# Designing a minibinder for a Eubacteriales carrier domain-containing protein

Target sequence: MTLQEKIQFIEDVMEVDEGTLTTDTILEDVEEWDSLSILVLTMEMKKRYNIIITTDMIKALKTVDDICQYIPD

Starting binder: SLLSELKREFIRLFAELKAPDIVERIRRAGNLEELAETIIAAFEVLIEDVEEDGDPEDLKELKRIDESGDPKEIVKAIRKRLREVAAQ

A model of the two together, with the target as the first chain:
Amino acid sequence: MTLQEKIQFIEDVMEVDEGTLTTDTILEDVEEWDSLSILVLTMEMKKRYNIIITTDMIKALKTVDDICQYIPD
Amino acid sequence: SLLSELKREFIRLFAELKAPDIVERIRRAGNLEELAETIIAAFEVLIEDVEEDGDPEDLKELKRIDESGDPKEIVKAIRKRLREVAAQ
């Protein structure tokens, strides 16, 4: 996946419009980064990539780029 | 812990749905995967509610979503229900 495709995946998880996020976007500043979005991310990462997201991994996420790092190329 | 914080928020959200079995599943969840499973259970409760007392067109869409298993569509349906209940 390209970087732009990874960003679009994250935009879909948060249900925000295409072009809303950049790699530098701080997750805590995005109202749509909430408990339900965290669960969507968890479910999508397992379904698509067989990657298990733990609470420690969520706690370490600061920016959109941090999520991108978990998504396989 | 973050798990405890997420569980507390979900209990707050799902208490509005009058679904004590869902709230109990949230309390028992030991990790994010188990917590995500409560979302699936909440969606199934939503389908049951609409089967009993809902619009047939809404039921048709919910069953399509259920068959797809798409997490984004499932959560979107749950968010819609939560907003409807909050507006009552």

All structures and outcomes here are computed predictions, and none has been tested by experiment.

## Helices 1 and 3 of the binder

Does F10->W reduce the binder's affinity for the target? Yes, predicted affinity decreases. In helix 1, F10 rests against the target's S35, L36 and L39. Tryptophan keeps both leucine contacts and hydrogen bonds to S35, but the binder's L3, G69 and P71 lose contacts elsewhere. The larger ring may be nudging the binder out of position, so F10 stays.

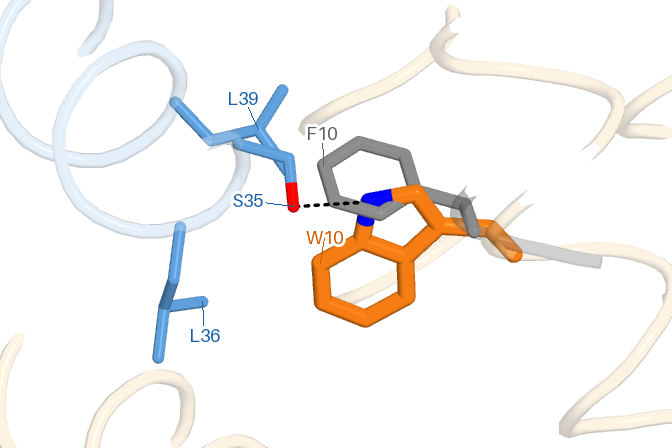
F10->W beside target S35, L36 and L39, with the old side chain gray, the new one orange and target residues blue. Throughout, dashed lines are the polar contacts of just the one model drawn; a bond that most other predictions lack is treated as absent in the text.

Would you keep the E9->S candidate or drop it? Drop it; modelled binding suffers. The binder's E9 lies against target S35, and serine replaces that contact with a hydrogen bond. Meanwhile, the binder's L3 and L32 lose touch with target T55 and I53, respectively. The new bond apparently cannot make up for the lost packing.

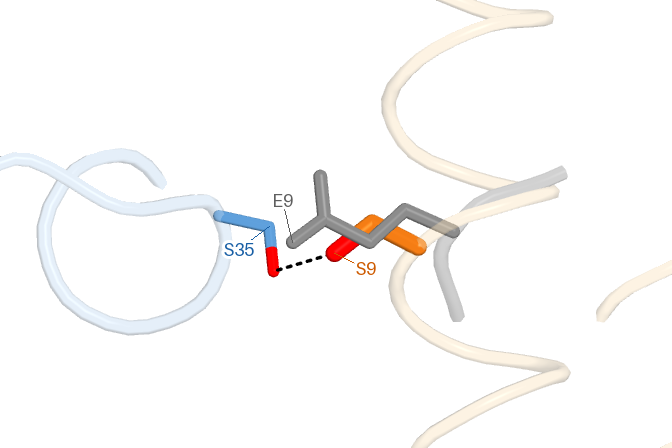
E9->S beside target S35.

Would you expect L6->M together with E33->Q to loosen the binder's hold? No, the pair is predicted to tighten it, and this candidate becomes the working design. In helix 1, flexible methionine keeps leucine's contacts with target S35 and I38 and also reaches L39. In helix 3, glutamine gives up a salt bridge with target K46 and settles against I52. Either edit, or both, could account for the gain.

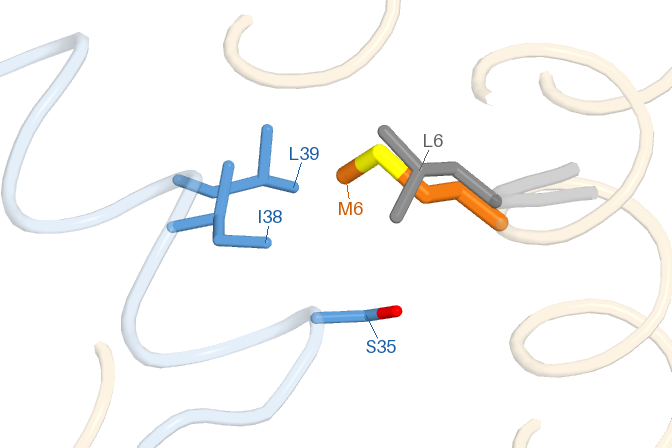
L6->M beside target S35, I38 and L39.

## Helix 5 and outlying positions

Does P71->A lower affinity? Yes, computed affinity falls, so proline stays. At the start of the binder's helix 5, its ring touches target M43, E44 and K47, whereas alanine reaches only M43. A backbone hydrogen bond from the binder's S68 to target K47 also disappears. Proline probably both fills this space and steadies the turn into the helix.

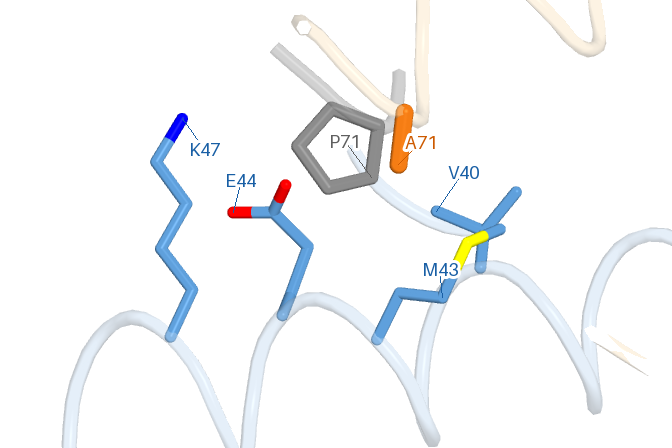
P71->A beside target V40, M43, E44 and K47.

Would you keep or drop a candidate with L82->F and A86->E? Drop it; predicted binding weakens. Both positions lie toward the end of helix 5. Residue 82 only grazes target L36 as either leucine or phenylalanine, and residue 86 has no lasting contact in either form. The contacts neither explain the loss nor single out an edit.

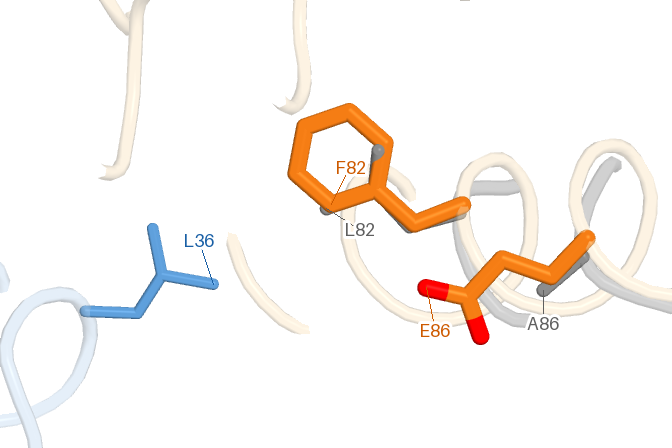
L82->F and A86->E, shown with target L36.

Would you expect Q33->E with K72->A to loosen the hold? Yes, the modelled hold loosens greatly, and neither edit is kept. Glutamate at binder position 33 trades the contact with target I52 for the salt bridge with K46. In helix 5, K72 touches target D12 and forms a salt bridge with E44, though it sits near the like charge of R48. Alanine merely brushes target V40 and E44. An emptied space at 72 is a plausible cause, but this pair alone cannot establish it.

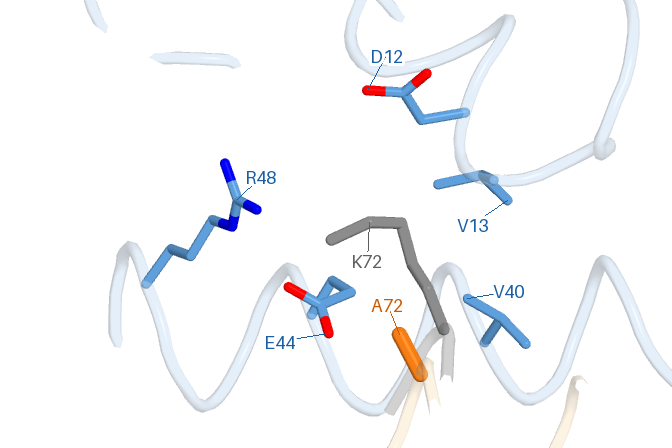
K72->A beside target D12, V13, V40, E44 and R48.

Does D49->Y reduce affinity? Yes, predicted affinity drops, so D49 stays. Neither side chain at this helix 3 position makes a consistent contact with the target. Yet the binder's S68 and G69 lose their backbone hydrogen bonds to target K47, and P71 loses contact with target E44. Any effect seems to be indirect, perhaps through the binder's own shape.

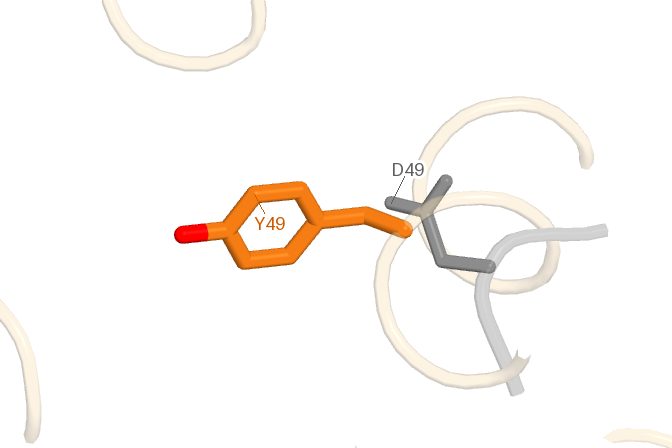
D49->Y, with no target residue close enough to be drawn.

Is K72->F one to keep or to drop? Drop it; computed binding suffers. Phenylalanine gives up lysine's salt bridge with target E44 and spreads across target F9, D12, V13, V40 and E44. That partly hydrophobic patch looks like a natural home for it, but the binder's S68 and G69 lose their hydrogen bonds to target K47. The rigid ring may fit only by displacing the neighboring loop.

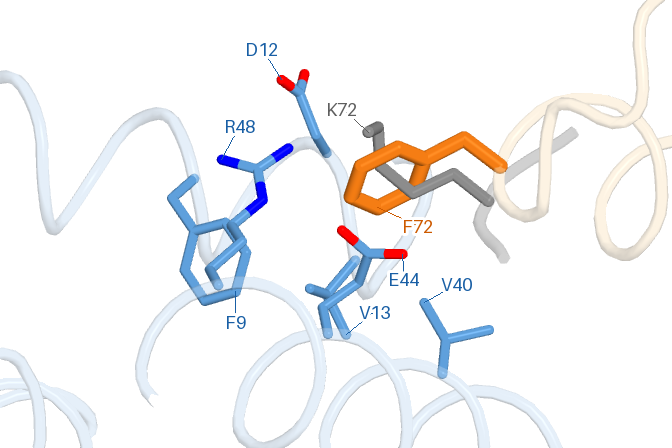
K72->F beside target F9, D12, V13, V40, E44 and R48.

Would you expect R79->H to loosen the hold? Yes, it is predicted to loosen sharply, and arginine stays. From helix 5, R79 forms a salt bridge with target D34, hydrogen bonds to S37 and lies against L36. Histidine retains only the L36 contact. Being shorter and mostly uncharged, it probably cannot supply the reach and positive charge that suit this acidic site.

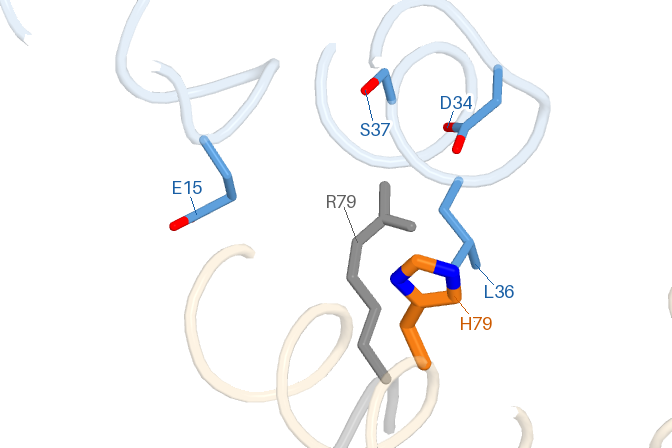
R79->H beside target E15, D34, L36 and S37.

Does K72->I reduce affinity? No, predicted affinity increases, and the edit joins the working design. Isoleucine forfeits the salt bridge with target E44 but removes the like charge near R48. It nestles against target D12, V13, V40 and E44, with a backbone hydrogen bond to E44. Unlike phenylalanine, it costs no contacts elsewhere. A medium-sized hydrophobic side chain seems to suit this spot, where alanine may be too small and phenylalanine too bulky.

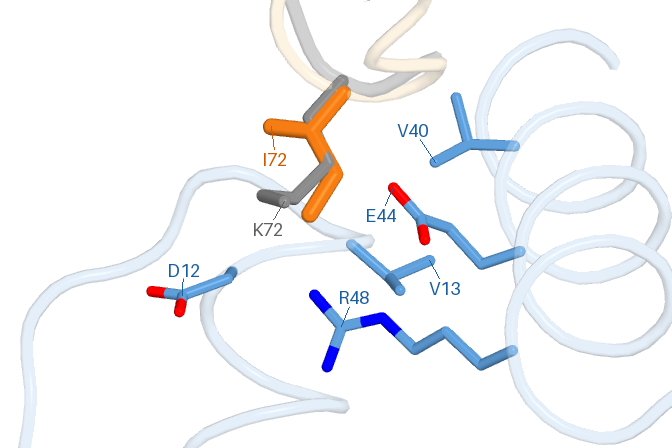
K72->I beside target D12, V13, V40, E44 and R48.

## Around the target's L39

Would you keep or drop the reversal M6->L? Drop it; modelled binding weakens. Leucine still touches target S35 and I38 but no longer reaches L39, and the binder's E9 loses a hydrogen bond to target S35. Made alone, this edit supports a real contribution from methionine in the earlier pair, probably through its longer reach.

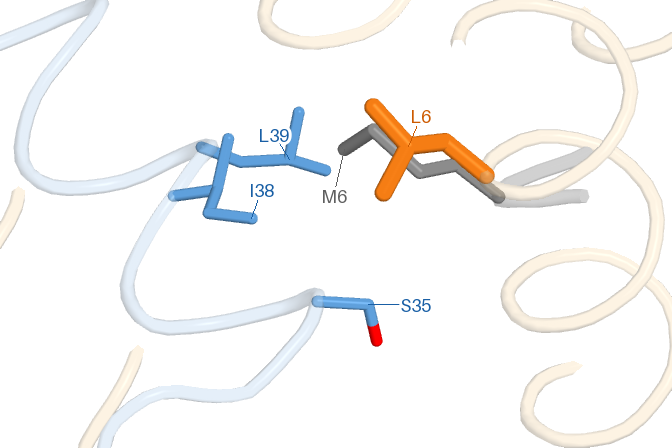
M6->L beside target S35, I38 and L39.

Would you expect F10->L to loosen the hold? No, the computed hold tightens, and L10 enters the working design. Leucine keeps phenylalanine's contacts with target S35, L36 and L39. Along helix 1, the binder's L3 gains contact with target T55, E9 with S35, and L13 with L36. Taken with the tryptophan result, this suggests that a smaller hydrophobic side chain lets the whole helix seat better.

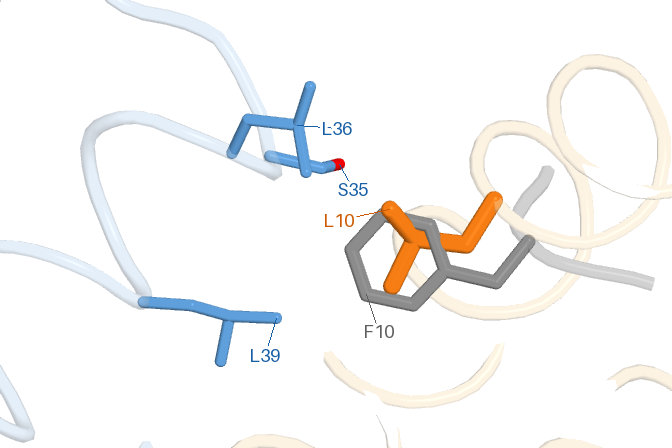
F10->L beside target S35, L36 and L39.

Does I39->W lower affinity? Yes, predicted affinity falls steeply, so isoleucine stays. The binder's I39, in helix 3, meets target L39 and M43. Tryptophan touches both too, but the binder's L32, I40 and I72 lose their respective contacts with target T55, M43 and V40. The likely reason is that a large ring in the middle of the interface props the surfaces apart.

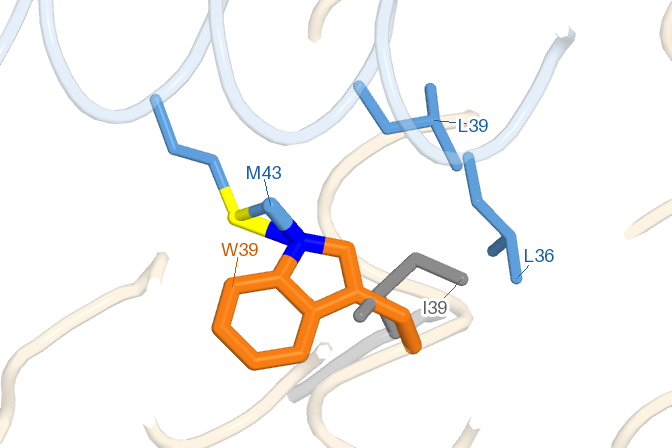
I39->W beside target L36, L39 and M43.

## The rim of the interface

Would you keep R83->K or drop it? Either way, predicted binding hardly shifts, and the working design retains arginine. R83 in helix 5 forms a salt bridge with target E15, whereas lysine makes no lasting contact. This peripheral bridge appears dispensable, perhaps because water competes well for exposed charges.

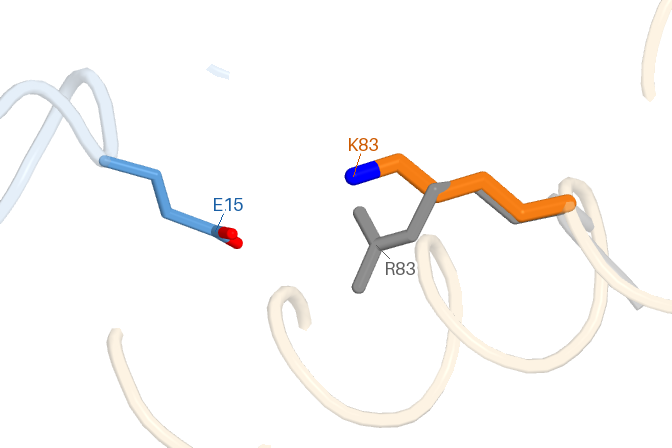
R83->K beside target E15.

Would you expect K76->R to loosen the hold? No, the modelled hold is about the same, and K76 stays. Both side chains reach from helix 5 to target E15, and arginine adds a salt bridge with D12. The binder's L3 and L32 lose contact with target T55 and I58, respectively. The added bridge may be worth little, or those losses may offset it.

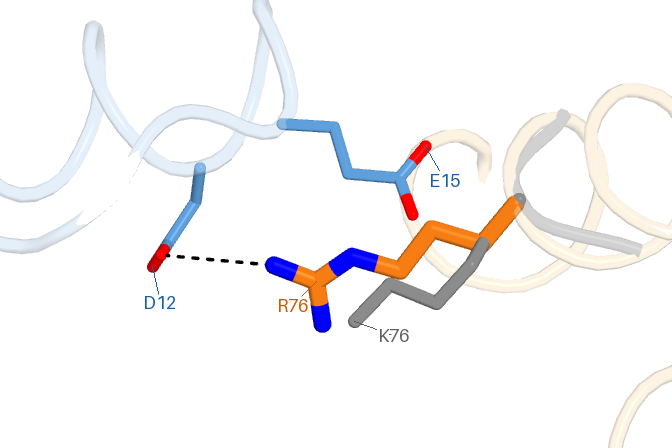
K76->R beside target D12 and E15.

Does P71->D reduce affinity? Yes, computed affinity decreases, and proline again stays. Aspartate keeps the contacts with target M43 and E44 and forms a salt bridge with K47, but it puts a negative charge beside E44. The binder's L32, Q33 and I40 also lose contacts. With alanine faring worse too, proline's rigid, uncharged ring seems to be what suits this position.

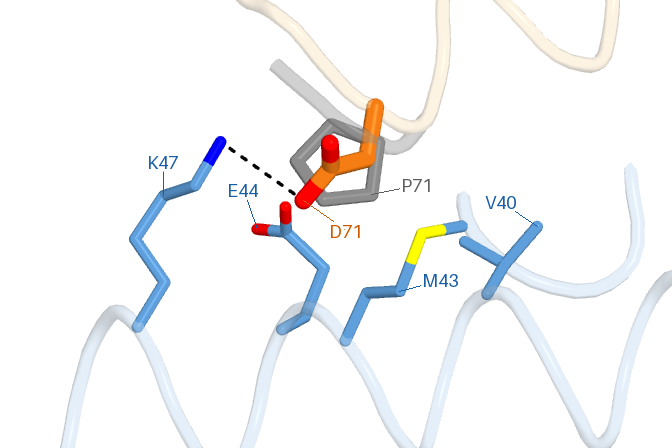
P71->D beside target V40, M43, E44 and K47.

Is L2->F one to keep or to drop? Either would do, as predicted binding holds steady, and L2 remains. At the start of helix 1, leucine and phenylalanine both lie against target T55, I58 and K59. This edge apparently has room for a ring but offers no reward for it.

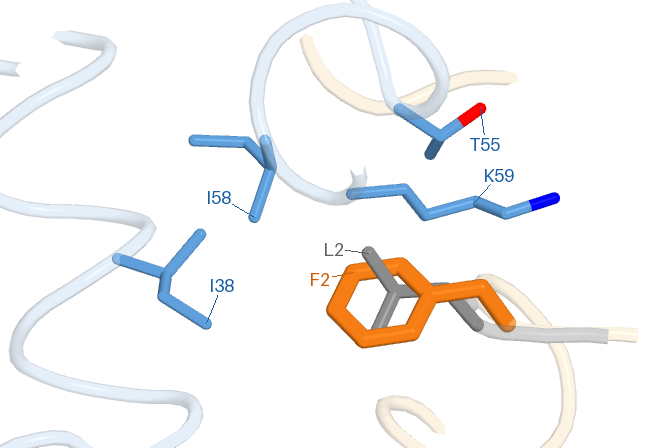
L2->F beside target I38, T55, I58 and K59.

Would you expect Q33->E on its own to loosen the hold? No, the computed hold is essentially unchanged, and Q33 stays. Glutamine touches target I52 and hydrogen bonds to the backbone of I53, while glutamate exchanges these for the salt bridge with K46. The two arrangements seem comparable. Although the working design has since changed, this points to L6->M as the source of the earlier paired gain and K72->A as the source of the large paired loss.

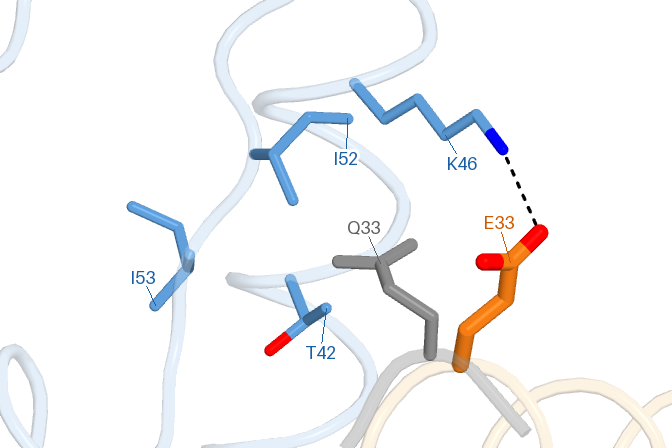
Q33->E beside target T42, K46, I52 and I53.

Does K76->E reduce affinity? No, predicted affinity is about level, and lysine is retained. Glutamate still touches target E15, despite now placing like charges together. Since lysine, arginine and glutamate all fare similarly, charge at binder position 76 appears to matter little.

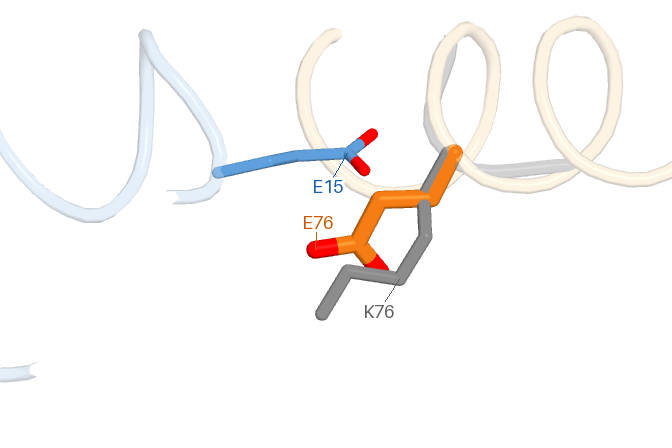
K76->E beside target E15.

## What the target wants from a binder

The best design overall carries L6->M, E33->Q, K72->I and F10->L. It is predicted to bind far better than the starting design, and its interface is modelled with confidence.

Final binder: SLLSEMKRELIRLFAELKAPDIVERIRRAGNLQELAETIIAAFEVLIEDVEEDGDPEDLKELKRIDESGDPIEIVKAIRKRLREVAAQ

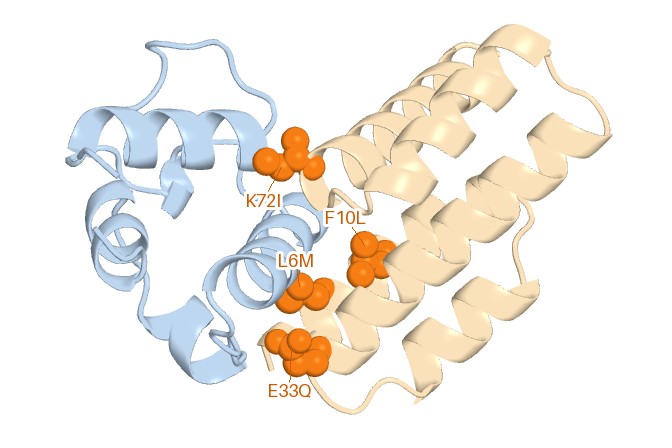
The whole final complex, with the target pale blue, the binder pale orange and side chains that differ from the start as orange spheres.

The predictions favor closely fitted, aliphatic side chains over the target's L36, I38, L39, V40 and M43. On the binder, that means a long, flexible methionine at 6, leucine at 10 and isoleucine at 39. Isoleucine at 72 extends this surface toward target F9 and V13, and proline at 71 fits against target M43, E44 and K47. The binder's L32 also makes broad contact, from target I38 to I58, although no candidate tests it.

Among the polar positions, the predictions most strongly favor arginine at binder position 79, facing target D34 and S37. They also prefer glutamate to serine at 9. Binder positions 2, 33, 76 and 83 tolerate the alternatives tried.

The predictions argue against bulky rings at 10, 39 and 72, against shortening the side chains at 72 and 79, and against replacing P71. Positions with little or no target contact are not automatically safe to edit. An extra hydrogen bond or salt bridge is no guarantee of better modelled binding either, so judge each edit by how well the rest of the interface stays seated.